Mutating a minibinder against an archaeal SCP2 domain

The target is the SCP2 domain-containing protein of a Thermoplasmata archaeon.

Target sequence: MTVEEELALLVDRFNRRAETNPAVSDELSDLERTIRLRLTDEGTYAVDLRGGRLGGLRTSATGPADITITTDVATFHGLVRKDLGPMKAIFSQKLKIEGSLDDKLLFRRLL

Starting 80-residue binder: DKEIEKLLKIFKQLDNYEEKAKIIKKLLKALIKKTKDKELKKELKDLLEYFEENEKKIINKKSMANFEFLIMIAIESENQ

Folding the sequences together gives this model.
């Protein structure tokens, strides 16, 4: 699958989880955030968190973001397939998250 | 959990990265013991294994900041 297809899959997976799990939806329902995904060997994408849902997936993303996730295609693929855990990816510096501390703590909910 | 809170306080107060690394092992082991979430427990075990195999590579500012962030994620998951 392409990166765009994998990202769309993650968005759909998150939204289905939010529909069936009130704890996730309640935590995020009042937040509005822009999340940028920067792939060092491909390009930049963005999605918006709004009303407890992800949407607005776009390529060649410009403008400000509240959370920026930087990685490469190989690492992103491993995270989508769940072959690589996000904590190990962050600790081994294959995945970087930038943002406020509170926003960075939301990352676990996104994956 | 008072043990995890105490260890995190010590970790944040230490200036020496090698000393911080010793606390990391204790924090990971304590979190693994307390975590009931199977998926989180597996991630913490994988992280501990990575840390033990790469200890010299992680004695630096960036790795310590990354670890502090990850521990806070784990603690927030347990407190919910």
């Amino acid at each position: 699958m392409t990166v765009e297809e994998e990202l769309a899959l993650l968005v759909d997976r998150f939204n289905r989880r939010a529909e069936t799990n009130p704890a996730v939806s309640d935590e995020l329902s009042d937040l509005e955030r822009t999340i940028r995904l920067r792939l060092t060997d491909e390009g930049t994408y963005a999605v918006d968190l709004r009303g407890g849902r992800l949407g607005g997936l776009r390529t060649s993303a410009t403008g400000p973001a509240d959370i920026t996730i930087t990685t490469d295609v190989a690492t992103f693929h491993g995270l989508v397939r769940k072959d690589l855990g996000p904590m190990k990816a962050i600790f081994s510096q294959k995945l970087k998250i930038e943002g406020s501390l509170d926003d960075k703590l939301l990352f676990r909910r996104l994956l | 959990d008072k043990e995890i809170e105490k260890l995190l306080k010590i970790f944040k107060q230490l200036d020496n990265y090698e000393e911080k690394a010793k606390i990391i092992k204790k924090l990971l082991k304590a979190l693994i013991k307390k975590t009931k979430d199977k998926e989180l427990k597996k991630e913490l075990k994988d992280l501990l294994e990575y840390f033990e195999e790469n200890e010299k590579k992680i004695i630096n500012k960036k790795s310590m900041a990354n670890f502090e962030f990850l521990i806070m994620i784990a603690i927030e998951s347990e407190n919910q």

All structures and outcomes here come from computation, and none has been measured by experiment.

1. The binder with L to A at position 40 is predicted to bind more weakly than the starting design, which remains the working design. L40, in the binder's third helix, rests against the target's M87 and R108. Alanine is probably too short to fill that space, but the mutant cannot be placed reliably on the target, so its contacts are unknown.

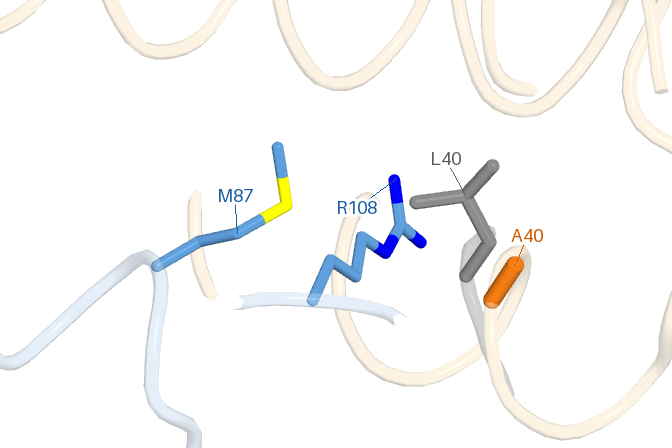
L to A at position 40 beside the target's M87 and R108, with the old side chain gray, the new one orange and target residues blue. Each close-up shows one of several predicted models, with close polar atoms joined by dashes; some don't hold up in repeat predictions, and the text doesn't count them.

2. Changing F to L at position 69, in the fourth helix, tightens the predicted hold, and this becomes the working design. The phenylalanine lies against the target's I90, I97, K104 and L105, whereas leucine keeps only K104. The binder's Y50 also leaves the target's K88. The contacts do not explain the gain, though a smaller side chain may let the helix settle better.

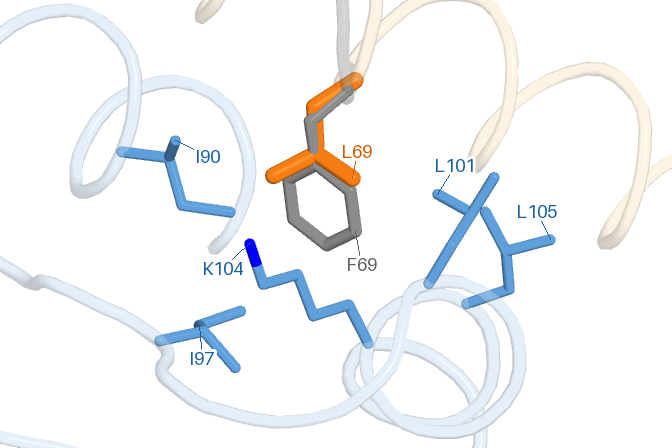
F to L at position 69, with the target's I90, I97, K104 and L105.

3. Given M to F at position 72 and A to L at position 74, predicted binding drops sharply, and both are discarded. M72 sits against the target's L101, while A74 only grazes its M87. The mutant has no dependable pose. Added bulk on the fourth helix may be the trouble, but neither mutation can be singled out.

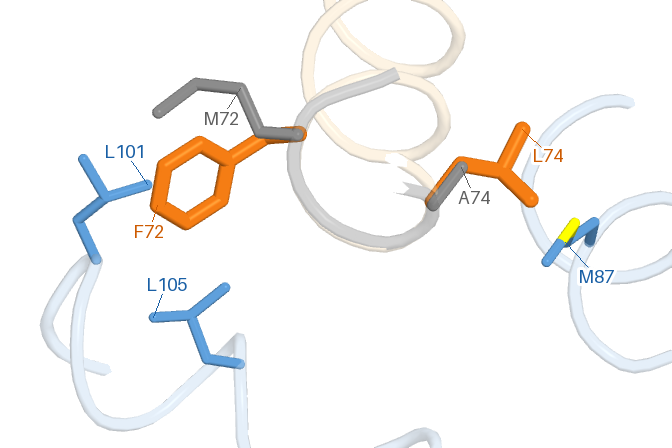
M to F at position 72 and A to L at position 74, near the target's M87, L101 and L105.

4. Mutating I to M at position 73 helps binding in the model and is kept. Isoleucine contacts the target's L105 and R108; methionine keeps L105 and trades R108 for I90 and F107. The binder's L40 also picks up the target's M87. An unbranched, flexible chain seems better able to reach into this hydrophobic patch.

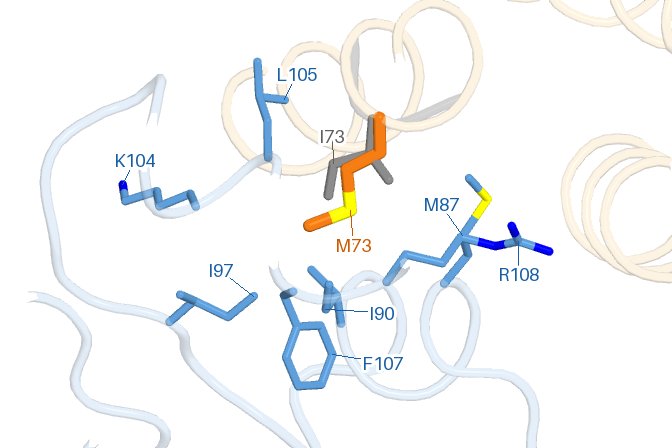
I to M at position 73, among the target's I90, L105, F107 and R108.

5. With E to K at position 39, the binder is expected to underperform the working design, so glutamate stays. E39, in the third helix, forms a salt bridge with the target's K82, while lysine finds no lasting partner. The binder's L40 and N66 also lose the target's R108 and I90, respectively. A positive charge is probably unwelcome so near K82.

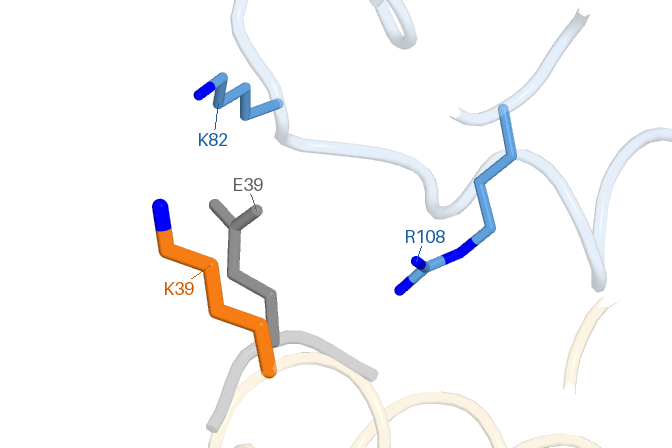
E to K at position 39, with the target's K82 and R108.

6. The mutant with E to D at position 43 looks like a worse binder in the prediction and is set aside. Both acids lie against the target's P86 and M87 and pair with its R108, but only glutamate hydrogen-bonds to the M87 backbone. The binder's Q80 also slips off the target's R109. Reach appears to matter here as well as charge.

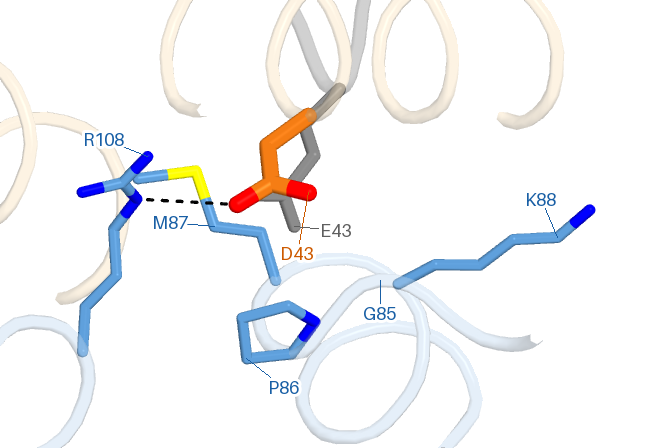
E to D at position 43, with the target's P86, M87 and R108.

7. The binder with I to S at position 58 and I to K at position 59 is predicted to be stronger, and both are carried forward. Neither isoleucine holds a steady contact in the working design. S58, in the third helix, now meets the target's F91, while K59, in the adjoining loop, stays clear. The binder's F51 and S63 also gain F91, and its M72 gains the target's L101. Closer seating around F91 could explain the gain, but the credit cannot be divided.

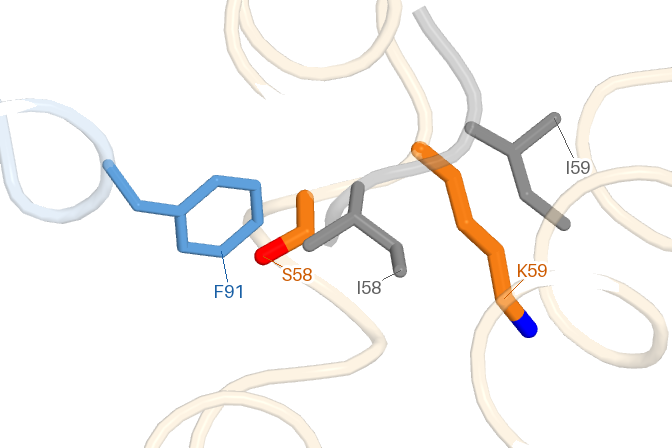
I to S at position 58 and I to K at position 59, near the target's F91.

8. Changing L to K at position 40 and L to F at position 69 makes the predicted hold far looser, and neither is kept. K40 gives up leucine's contacts with the target's M87 and R108, and the salt bridges from the binder's E39 and E43 disappear. F69 recovers the target's I90, I97 and L105, to no avail. Both are suspects: phenylalanine fared worse here earlier, and lysine brings positive charge toward R108.

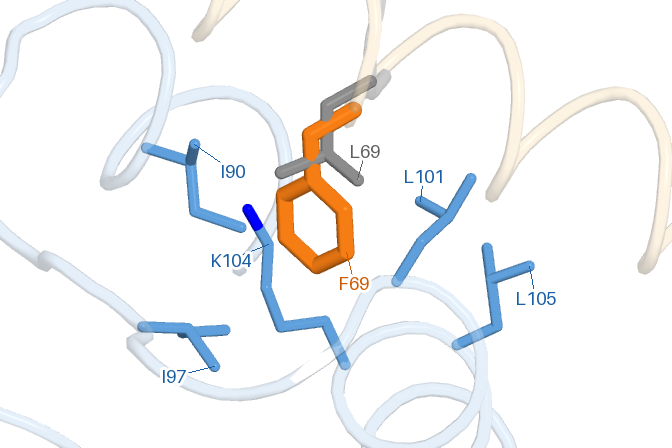
L to F at position 69, with the target's I90, I97, K104 and L105.

9. Given S to P at position 58 and M to R at position 72, computed binding stays about level, and the working design stands. Proline loses the target's F91, and arginine leaves its L101, merely brushing L105. Meanwhile the binder's L44 and L47 take over the target's M87 from L40, and L47 also reaches the target's K88. These gains may offset the losses.

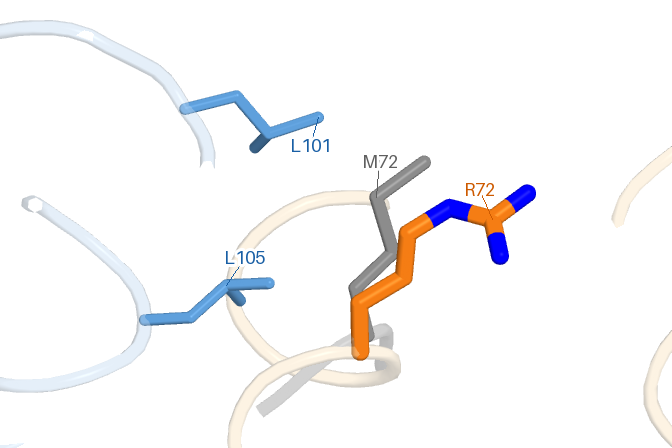
M to R at position 72, with the target's L101 and L105.

10. Mutating S to Q at position 77, late in the fourth helix, neither helps nor hurts predicted binding, so serine stays. Both side chains hydrogen-bond to the target's R108, which probably makes them equivalent. New contacts from the binder's N66 and E76 to the target's F91 and L105 bring no clear benefit.

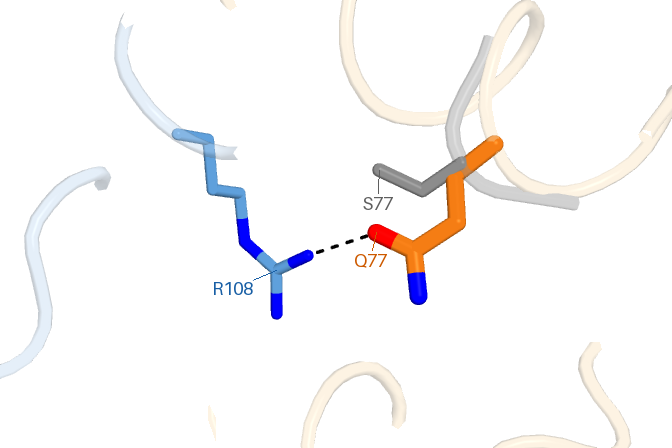
S to Q at position 77, beside the target's R108.

11. With F to M at position 67, the binder is predicted to outbind the working design and replaces it. Either residue, on the fourth helix, contacts the target's F91, and the binder's L47 now adds the target's M87. Methionine may mould itself around F91 more easily than a rigid ring does.

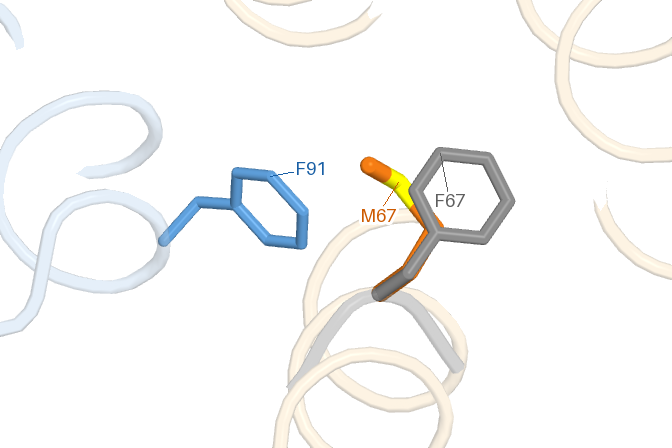
F to M at position 67, beside the target's F91.

12. The mutant with F to L at position 51 is modelled as a worse binder and is dropped. Leucine still touches the target's F91 from the third helix, and the binder's N66 even gains the target's I90, so the contacts alone do not explain it. Perhaps an aromatic ring covers this side of F91 better.

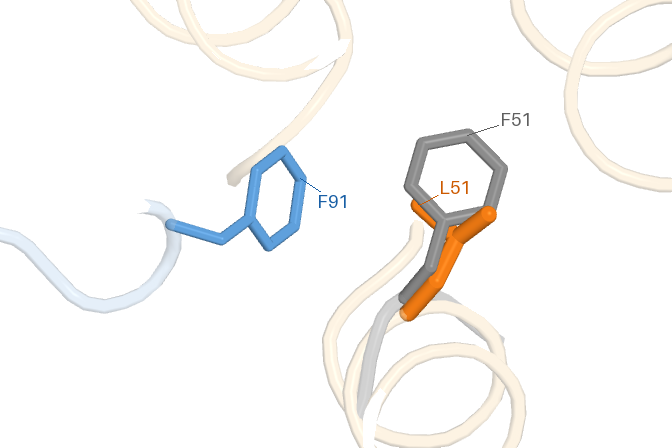
F to L at position 51, beside the target's F91.

13. The binder with L to R at position 40 is predicted to be much weaker, so leucine stays. Nonpolar contact with the target's M87 and R108 gives way to a positive charge close to R108. The binder's L47 and S63 also lose the target's F91, and its M72 loses the target's L101. Repulsion probably shifts the binder, which would fit the lysine result too.

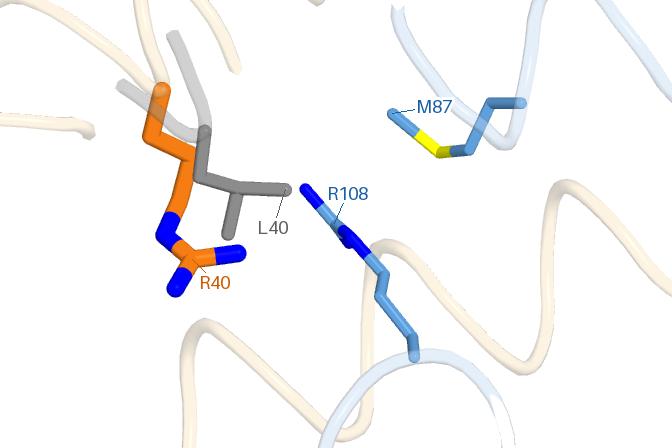
L to R at position 40, with the target's M87 and R108.

14. Changing M to R at position 67 greatly loosens the predicted hold and is not kept. Arginine abandons the target's F91. The binder's E39 loses its salt bridge and L40 its contacts, although E43 and L44 gain the target's M87. This site, which takes phenylalanine or methionine, seems too hydrophobic for a charge.

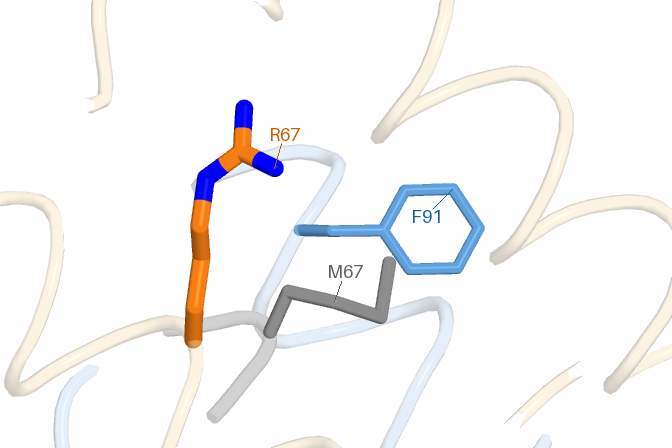
M to R at position 67, near the target's F91.

15. Given L to Y at position 70 and S to E at position 77, predicted binding falls steeply, and the working design is unchanged. L70 nestles among the target's M87, I90 and F91, and S77 hydrogen-bonds to its R108. No trustworthy pose emerges for the mutant. A bulky, polar tyrosine could crowd that patch, but glutamate cannot be cleared of blame.

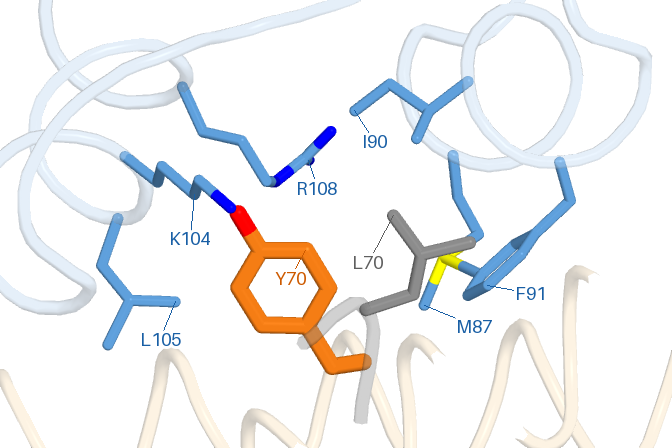
L to Y at position 70, with the target's M87, I90 and F91.

16. Mutating L to F at position 8 and S to L at position 77 helps computed binding, and both join the working design. Position 8, in the first helix, has no steady target contact either way. L77 exchanges serine's hydrogen bond for packing along the target's R108 and R109, whose long stems offer nonpolar surface. The binder's E43 gains the target's M87 while L40 loses its contacts. L77 is the likelier contributor, though F8 could act through the fold.

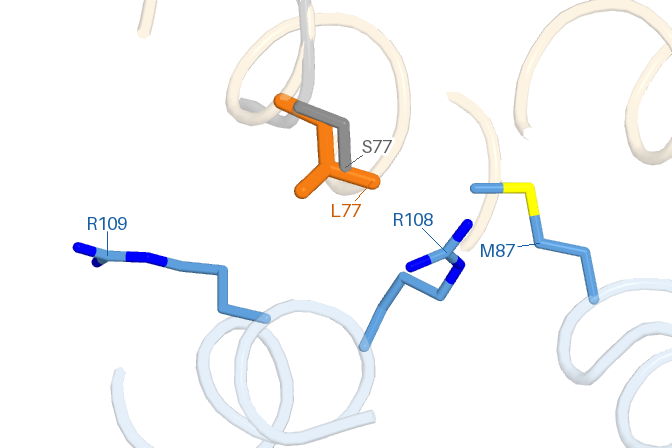
S to L at position 77, with the target's R108 and R109.

17. With E to D at position 39, the binder is expected roughly to match the working design, and glutamate is retained. Aspartate scarcely reaches the target's K82 and loses the salt bridge. Set beside the lysine mutant, this suggests that avoiding positive charge here matters more than the bridge itself.

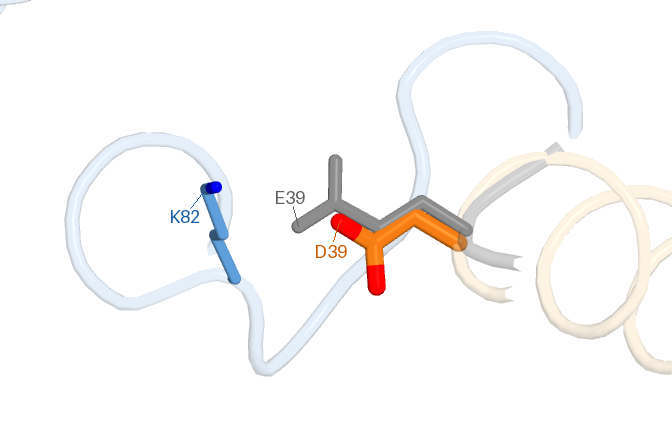
E to D at position 39, beside the target's K82.

18. The mutant with L to R at position 77 looks like a worse binder in the model, so leucine stays. Arginine still lies along the target's R108 but loses R109, and the binder's E43 loses its salt bridge to R108. Another positive charge among these arginines probably disturbs that pairing.

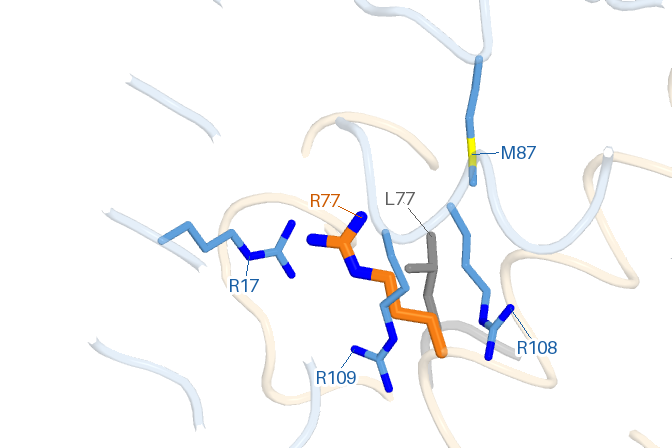
L to R at position 77, with the target's R108 and R109.

The best design is mutant 16, which has a confidently modelled interface and is predicted to bind far better than the start. It carries the new residues F8, S58, K59, M67, L69, M73 and L77.

Final sequence: DKEIEKLFKIFKQLDNYEEKAKIIKKLLKALIKKTKDKELKKELKDLLEYFEENEKKSKNKKSMANMELLIMMAIELENQ

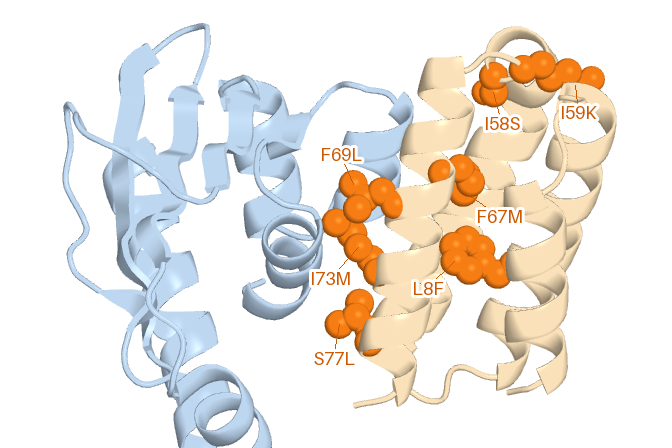
The final complex, with the target pale blue, the binder pale orange and side chains that differ from the start as orange spheres.

The predictions favor a binder whose third and fourth helices cover the target's M87, I90, F91 and L105 with mostly hydrophobic side chains. The binder's L47, Y50, F51, M67 and L70 surround F91, with phenylalanine preferred over leucine at 51 and methionine over phenylalanine at 67. Further along the fourth helix, leucine is favored at 69 and methionine at 73, so a bigger ring or a wider set of contacts is not automatically better.

Around the target's basic K82, R108 and R109, the predictions favor either acid at binder position 39, the longer glutamate at 43, and leucine at 77. Leucine also beats the alternatives tried at 40, although it has no steady contact in the final model. They argue against positive charge at 39, 40, 67 and 77 and, less certainly because those mutations came in pairs, against extra bulk at 70, 72 and 74.